Substitutions in a minibinder against a bacterial DUF86 domain-containing protein

The binder covered a largely helical surface of a bacterial DUF86 domain-containing protein, where nonpolar side chains lay among charged residues and adjoining loops. All structures and binding outcomes described here are computational estimates, and none was measured.

Target sequence: MPSRSWQFRIDDIVEAINKIERYTYGIDFASWQNDEKTVDAVIRNLEVIGEASSHLPIEIQEQYEDVPWGMMKGIRNILAHEYFGVDLEIVWKTVKEDLPILKKRLL

The starting design, a 71-residue minibinder, had this sequence: MSKKKNKSEKEKLIEEVKKLYEEAKEKKEKLVEKIEEKGDDEDLIVLANFYRRLMQLLKNIYKSIMERDEN

Computed backbone of the complex, before any changes:
């Protein structure tokens, strides 16, 4: 009986989003993109989101039908191999505008 | 993750990027249809924008892969 199954993966995703929110709080894009450590921390947590998504059973993913699970898994695979192609302005907009809504759908 | 990329790995990455782009495009188009049928729904609009941004991100990653190989 899996007592630590998929709920811990959802918790990991929410926590990763919370970290990203903390790391980007109170700063603008120009400041963030020039802070290499904080950029790396945000990217790392996006990878955590994708990794956790890849471990959710398909039955659970279907319960959250408006969540783009397949895309998050795919982005993690790409980020692990192609970090240099990442457009930081798009990441910033995703973090500031899209992740809060994703978090709401997981709570 | 420490392994250097080669042409086989590059080809697999390119195919995954293309697959994700087309999937995101399809999902965005379905959301736009829902918005047109139901009128403006803020949650649907936000999700459609997420896919639009993902498509842009994937496009730029594709360009980066192609440009790096040509050097």
């Amino acid at each position: 009986m899996p007592s630590r199954s998929w709920q811990f993966r959802i918790d990991d995703i929410v926590e990763a989003i919370n970290k990203i929110e903390r790391y980007t709080y109170g700063i603008d894009f120009a400041s963030w993109q020039n802070d290499e450590k904080t950029v790396d921390a945000v990217i790392r947590n996006l990878e955590v989101i994708g990794e956790a998504s890849s471990h959710l059973p398909i039955e659970i993913q279907e319960q959250y039908e408006d969540v783009p699970w397949g895309m998050m898994k795919g982005i993690r695979n790409i980020l692990a191999h192609e970090y240099f192609g990442v457009d930081l302005e798009i990441v910033w907009k995703t973090v500031k505008e899209d992740l809060p809504i994703l978090k709401k759908r997981l709570l | 993750m420490s392994k250097k990329k080669n042409k086989s790995e590059k080809e697999k990455l390119i195919e995954e990027v293309k697959k994700l782009y087309e999937e995101a495009k399809e999902k965005k188009e379905k959301l736009v249809e829902k918005i047109e049928e139901k009128g403006d729904d803020e949650d649907l609009i936000v999700l459609a924008n997420f896919y639009r941004r993902l498509m842009q991100l994937l496009k730029n990653i594709y360009k980066s892969i192609m440009e790096r190989d040509e050097n």

Binder helix 1 lay against target M71, G74 and I78, while helix 2 ran across the site from target R105 to E82. Each candidate was made from the best design so far and compared with it.

The first candidate, M1S, left the modelled interface essentially unchanged. Neither methionine nor serine made a lasting target contact from the binder's N-terminal loop, and the starting design was retained.

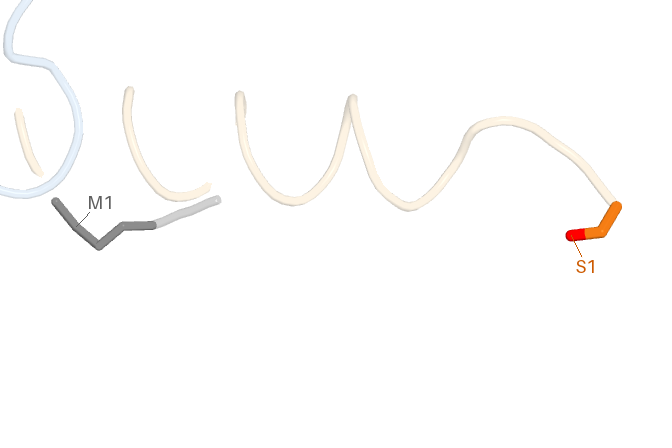
M1S, with the old binder laid onto the new pose, the old side chain gray and the new one orange; target residues, blue in the close-ups, are too distant to appear here. Here and below, any dashes link polar atoms that lie close in one sampled model; a bond that most other predictions lack is treated as absent in the text.

L13W + E16L, in helix 1, was predicted to weaken binding. Binder L13 had rested against target I78 and E82, and binder E16 had hydrogen-bonded to target N77. The candidate could not be placed reliably, so its contacts were unknown. Tryptophan may have been too bulky, and a leucine side chain cannot form that hydrogen bond.

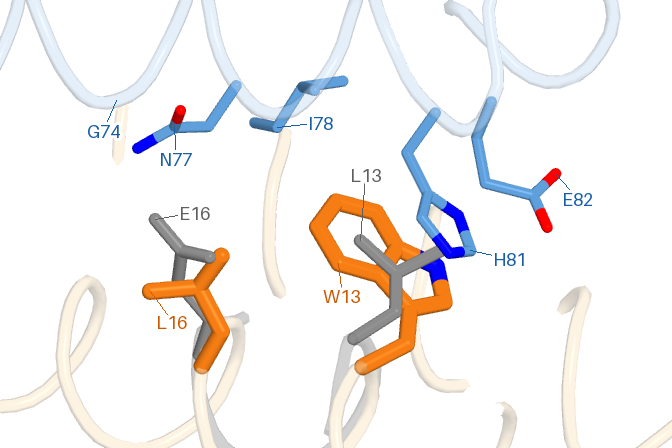
L13W + E16L beside target N77, I78, H81 and E82.

With Q56K + L57I, in helix 2, the modelled interface deteriorated. Binder Q56 had touched target I90, and binder L57 had fitted against target V86, D87 and I90. No dependable pose emerged. Isoleucine branches closer to the backbone than leucine and might have fitted less well, although the lysine's added charge could also have mattered.

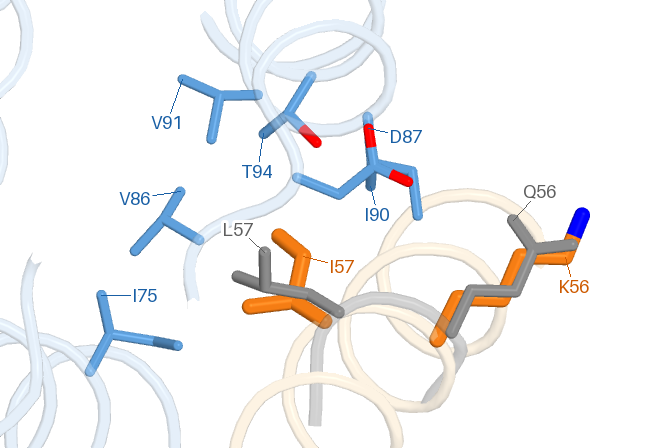
Q56K + L57I near target V86, D87, I90 and T94.

L20T + L57N lowered predicted binding. Binder L20 in helix 1 had covered target M71, G74 and I78, while binder L57 had met the patch around target I90. The new arrangement was uncertain, but smaller polar side chains would plausibly cover these nonpolar surfaces poorly.

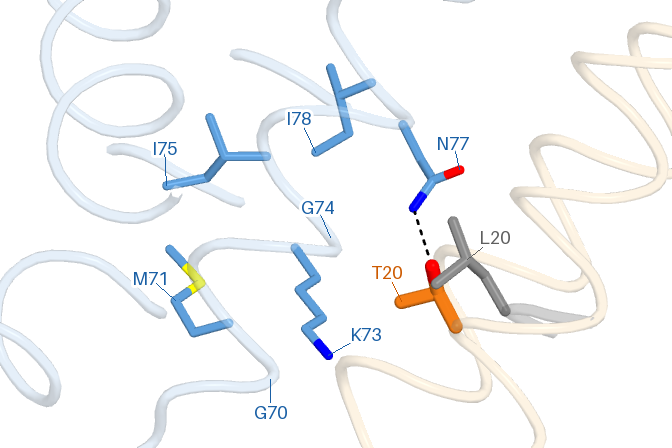
L20T with target M71, G74, I75 and I78.

With M1Q + V17H, the modelled interface deteriorated. Binder M1 had made no steady contact, whereas V17 in helix 1 had leaned on target I78. A larger, polar histidine beside that isoleucine seemed the likelier cause, though there was no trustworthy pose to confirm it.

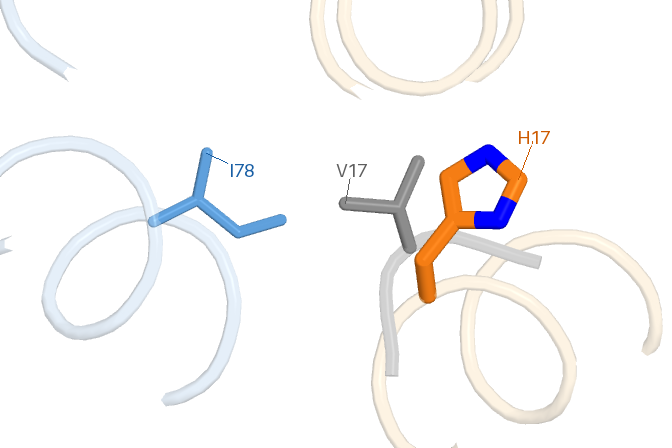
V17H next to target I78.

For L57H + K63G, both in helix 2, weaker binding was predicted, and the pose remained unresolved. Histidine put a polar ring where leucine had met target V86, D87 and I90. Binder K63 had no regular partner on the target, but glycine could have destabilized the helix itself.

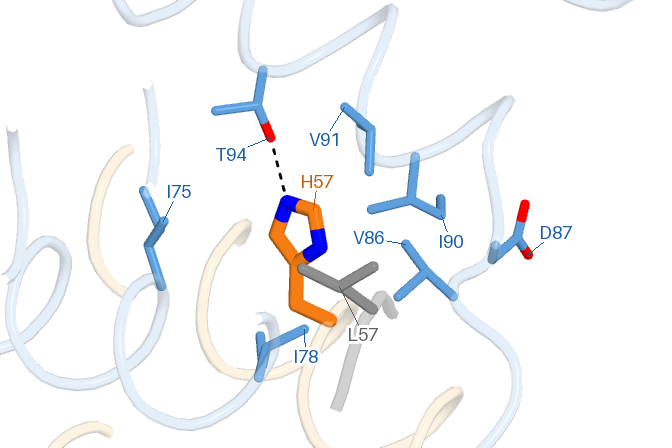
L57H among target I75, V86, D87 and I90.

E23Q + R68L made the modelled interface worse. Binder E23 in helix 1 had contacted target M71, and binder R68 in helix 2 had formed a salt bridge with target E82. Leucine cannot keep such a charge pair, but without a reliable pose the cause remained open.

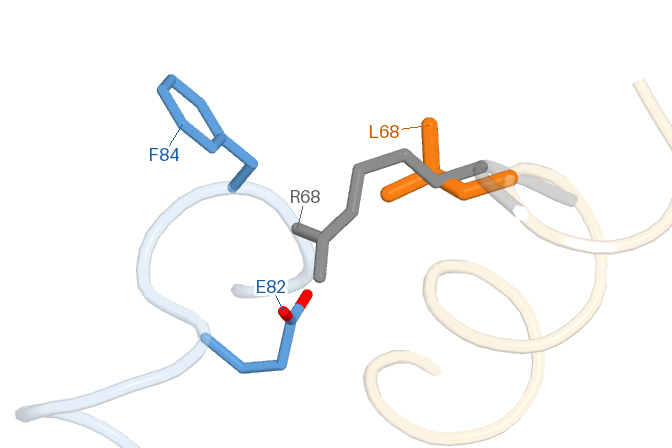
R68L, with the variant laid onto the earlier design's pose, near target E82 and F84.

E23S + R53Y was expected to weaken binding. Binder R53 in helix 2 had lain along target K93 and E97 and formed salt bridges with E97 and D98. The new contacts could not be established. Tyrosine lacks the positive charge that complemented those acids, and serine may have been too short to reach target M71. The starting design remained the best design so far.

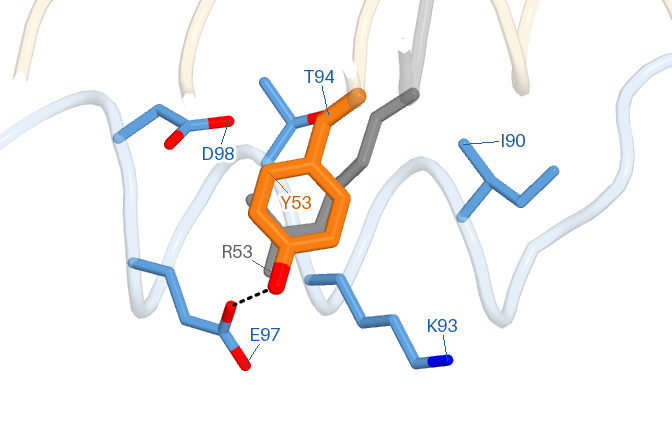
R53Y facing target K93, T94, E97 and D98.

With L47F, in helix 2, the modelled interface improved. Leucine had contacted only target D66, whereas phenylalanine also reached V67, P68, I101 and R105. The larger ring appeared to bridge a target loop and the neighboring helix. In helix 1, binder L31 gained contact with target D66, and binder K34 gained salt bridges with target E65 and D66. L47F was carried forward.

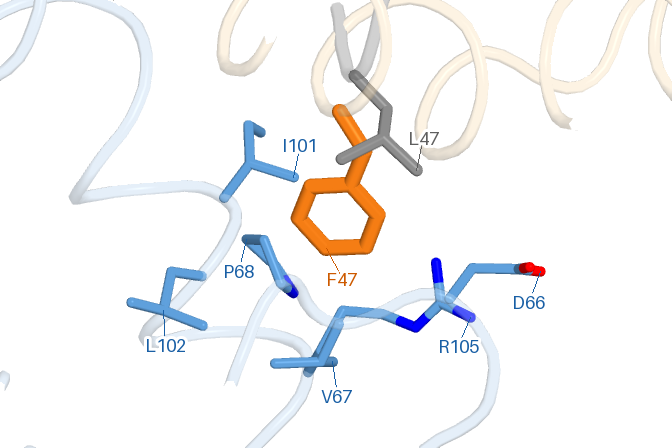
L47F with target D66, V67, P68, I101 and R105.

E16L + L57V was predicted to weaken binding relative to the L47F design. There, binder E16 had only grazed target N77 and I78, while binder L57 still sat against target V86, D87 and I90. The candidate had no well-defined placement. Valine is nonpolar but may have been too short for that patch, although its effect was not separated from that of E16L.

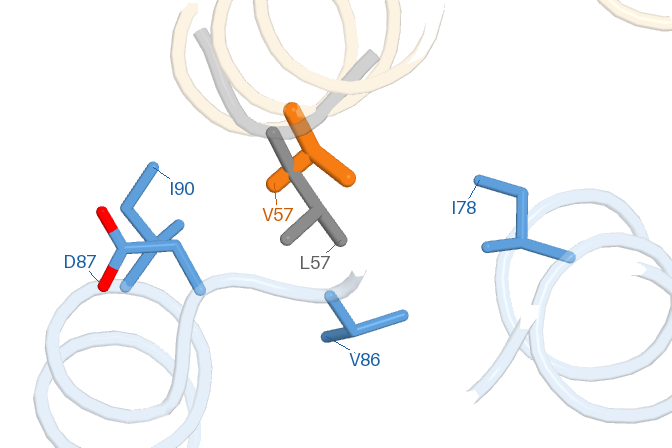
L57V near target I78, V86, D87 and I90.

For K34N + F50Y, the modelled interface deteriorated. Binder K34 had paired with target E65 and D66, and binder F50 in helix 2 had contacted target P68, M72, T94 and D98. The new pose was too uncertain to interpret. Losing the lysine's charge or burying a tyrosine hydroxyl could each have been costly.

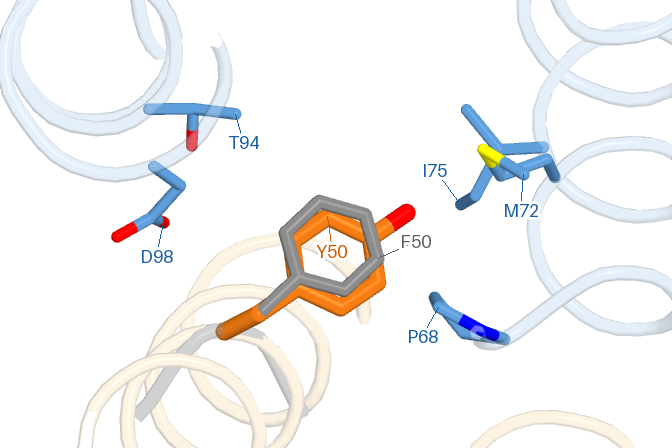
F50Y among target P68, M72, I75, T94 and D98.

A24R + L31A, in helix 1, was predicted to weaken binding greatly. Binder A24 had sat against target M71, and binder L31 against target D66. No reliable complex was obtained. Arginine may have crowded a space suited to a small side chain, while alanine at position 31 would offer less packing surface.

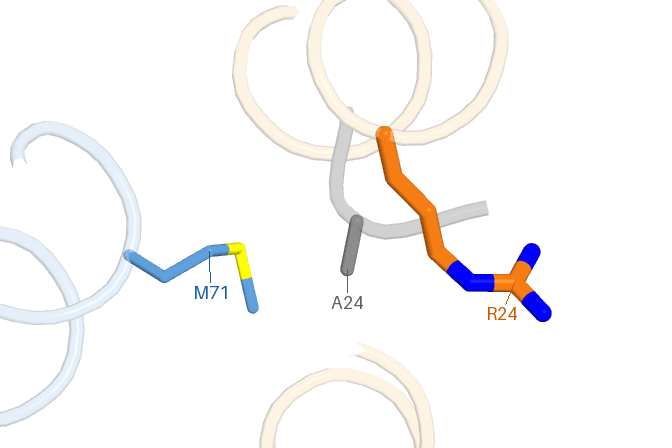
A24R beside target M71.

D43E + V46T, in helix 2, was predicted to strengthen binding. Like the aspartate before it, binder E43 contacted target I101 and formed a salt bridge with R105, but the bridge to target K104 disappeared. Binder T46 kept valine's contact with target I101 and added D98, a mixed environment that may suit a partly polar side chain. Elsewhere, binder A24 and I65 lost contact with target M71 and E82, respectively. These changes did not clearly explain the gain, and the pair was carried forward together.

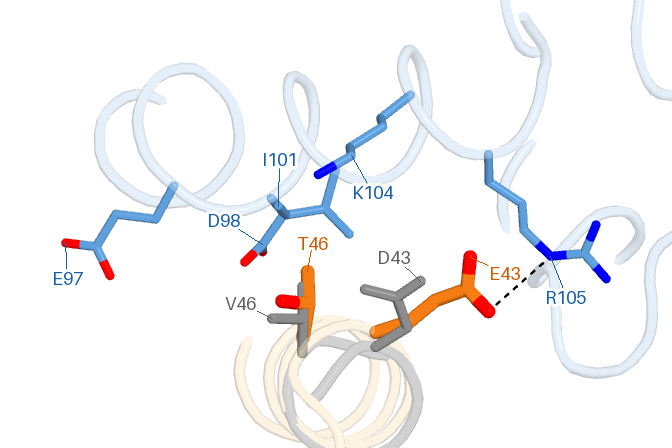
D43E + V46T with target D98, I101, K104 and R105.

With V17I + F50M, the modelled interface improved greatly. Binder V17 had only brushed target I78, and I17 made no lasting contact. Binder F50 had touched target P68, M71, I75, T94 and D98, of which M50 retained P68, M71 and D98. Binder R53 now reached target T94 and binder L57 reached target I75, while binder R68 lost its salt bridge with target E82. Flexible methionine may have let helix 2 settle more favorably, but isoleucine could have altered packing within the binder, so neither could be credited alone. This candidate became the best design so far.

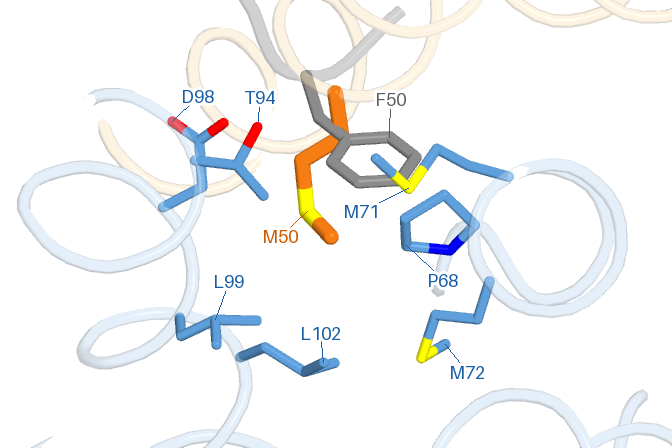
F50M surrounded by target P68, M71, M72, T94 and D98.

Q56R + I65V, in helix 2, left predicted binding about the same. Arginine rested against target I90, which glutamine had scarcely reached, while the shorter valine lost isoleucine's contact with target F84. The effects may have cancelled, or both may have been small. Neither substitution was kept.

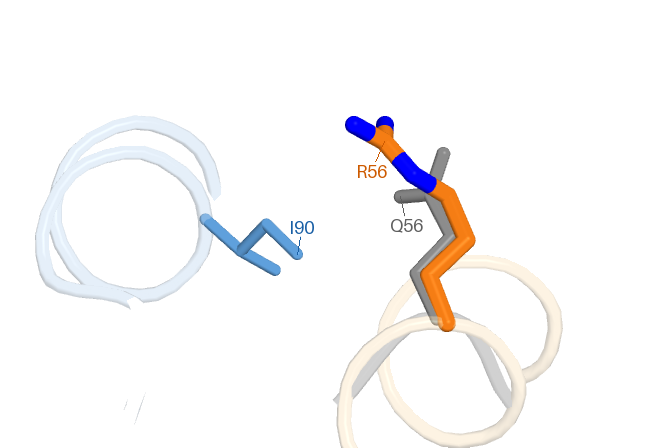
Q56R next to target I90.

R68Q made no appreciable difference to the modelled interface. Binder R68 had by then only marginal contact with target Y83 and F84, and glutamine had no steady contact, so there was probably little to lose. The substitution was not adopted.

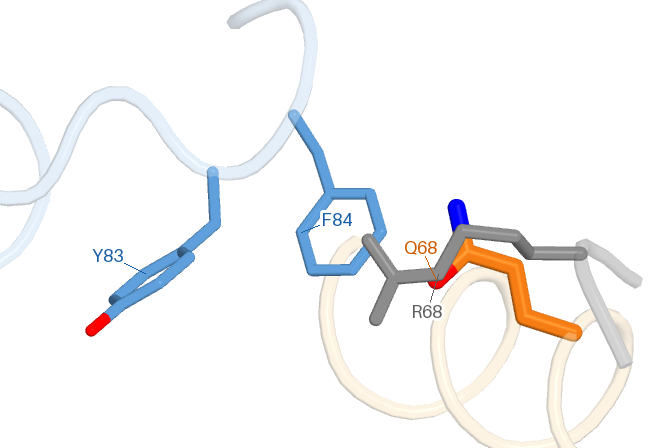
R68Q near target Y83 and F84.

The best design overall carried V17I + D43E + V46T + L47F + F50M. Its interface was modelled with confidence, and its predicted binding was far better than that of the starting design.

Final sequence: MSKKKNKSEKEKLIEEIKKLYEEAKEKKEKLVEKIEEKGDDEELITFANMYRRLMQLLKNIYKSIMERDEN

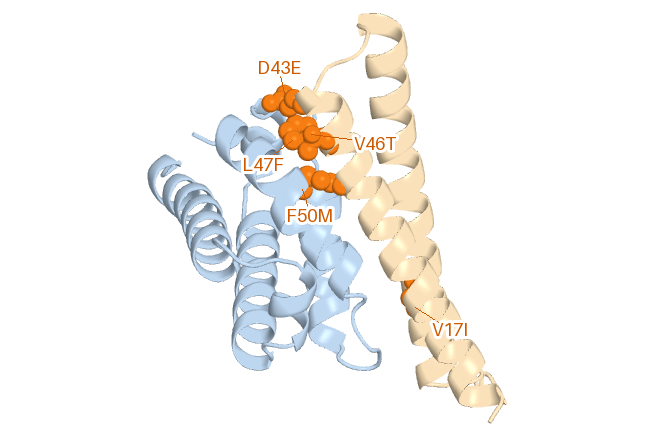
The whole final complex, with the target pale blue, the binder pale orange and the side chains that differ from the start shown as orange spheres.

Against this target, the predictions favored an interface carried mainly by binder helix 2, with nonpolar side chains along its center. Phenylalanine at position 47, between the target's D66 to P68 loop and the helix bearing R105, was the only gain traced to a single substitution. Methionine at 50, against target P68 and M71, was favored together with isoleucine at 17. Binder Y51, L54, L57, L58 and I61 continued the packing over target M71, I75 and I78. Around this strip, the favored design matched charges, pairing binder K34 with target E65 and D66, binder R53 with target E97 and D98, and binder E43, introduced alongside T46, with target R105.

The predictions disfavored every candidate that replaced binder L57, whether with a polar or a beta-branched residue. They also went against candidates that removed the positive charge at binder position 34 or 53, shortened the leucine at 20 or 31, or introduced tryptophan at 13, histidine at 17, arginine at 24 or tyrosine at 50. Each of these came with a second substitution, so the individual cautions remained inferences.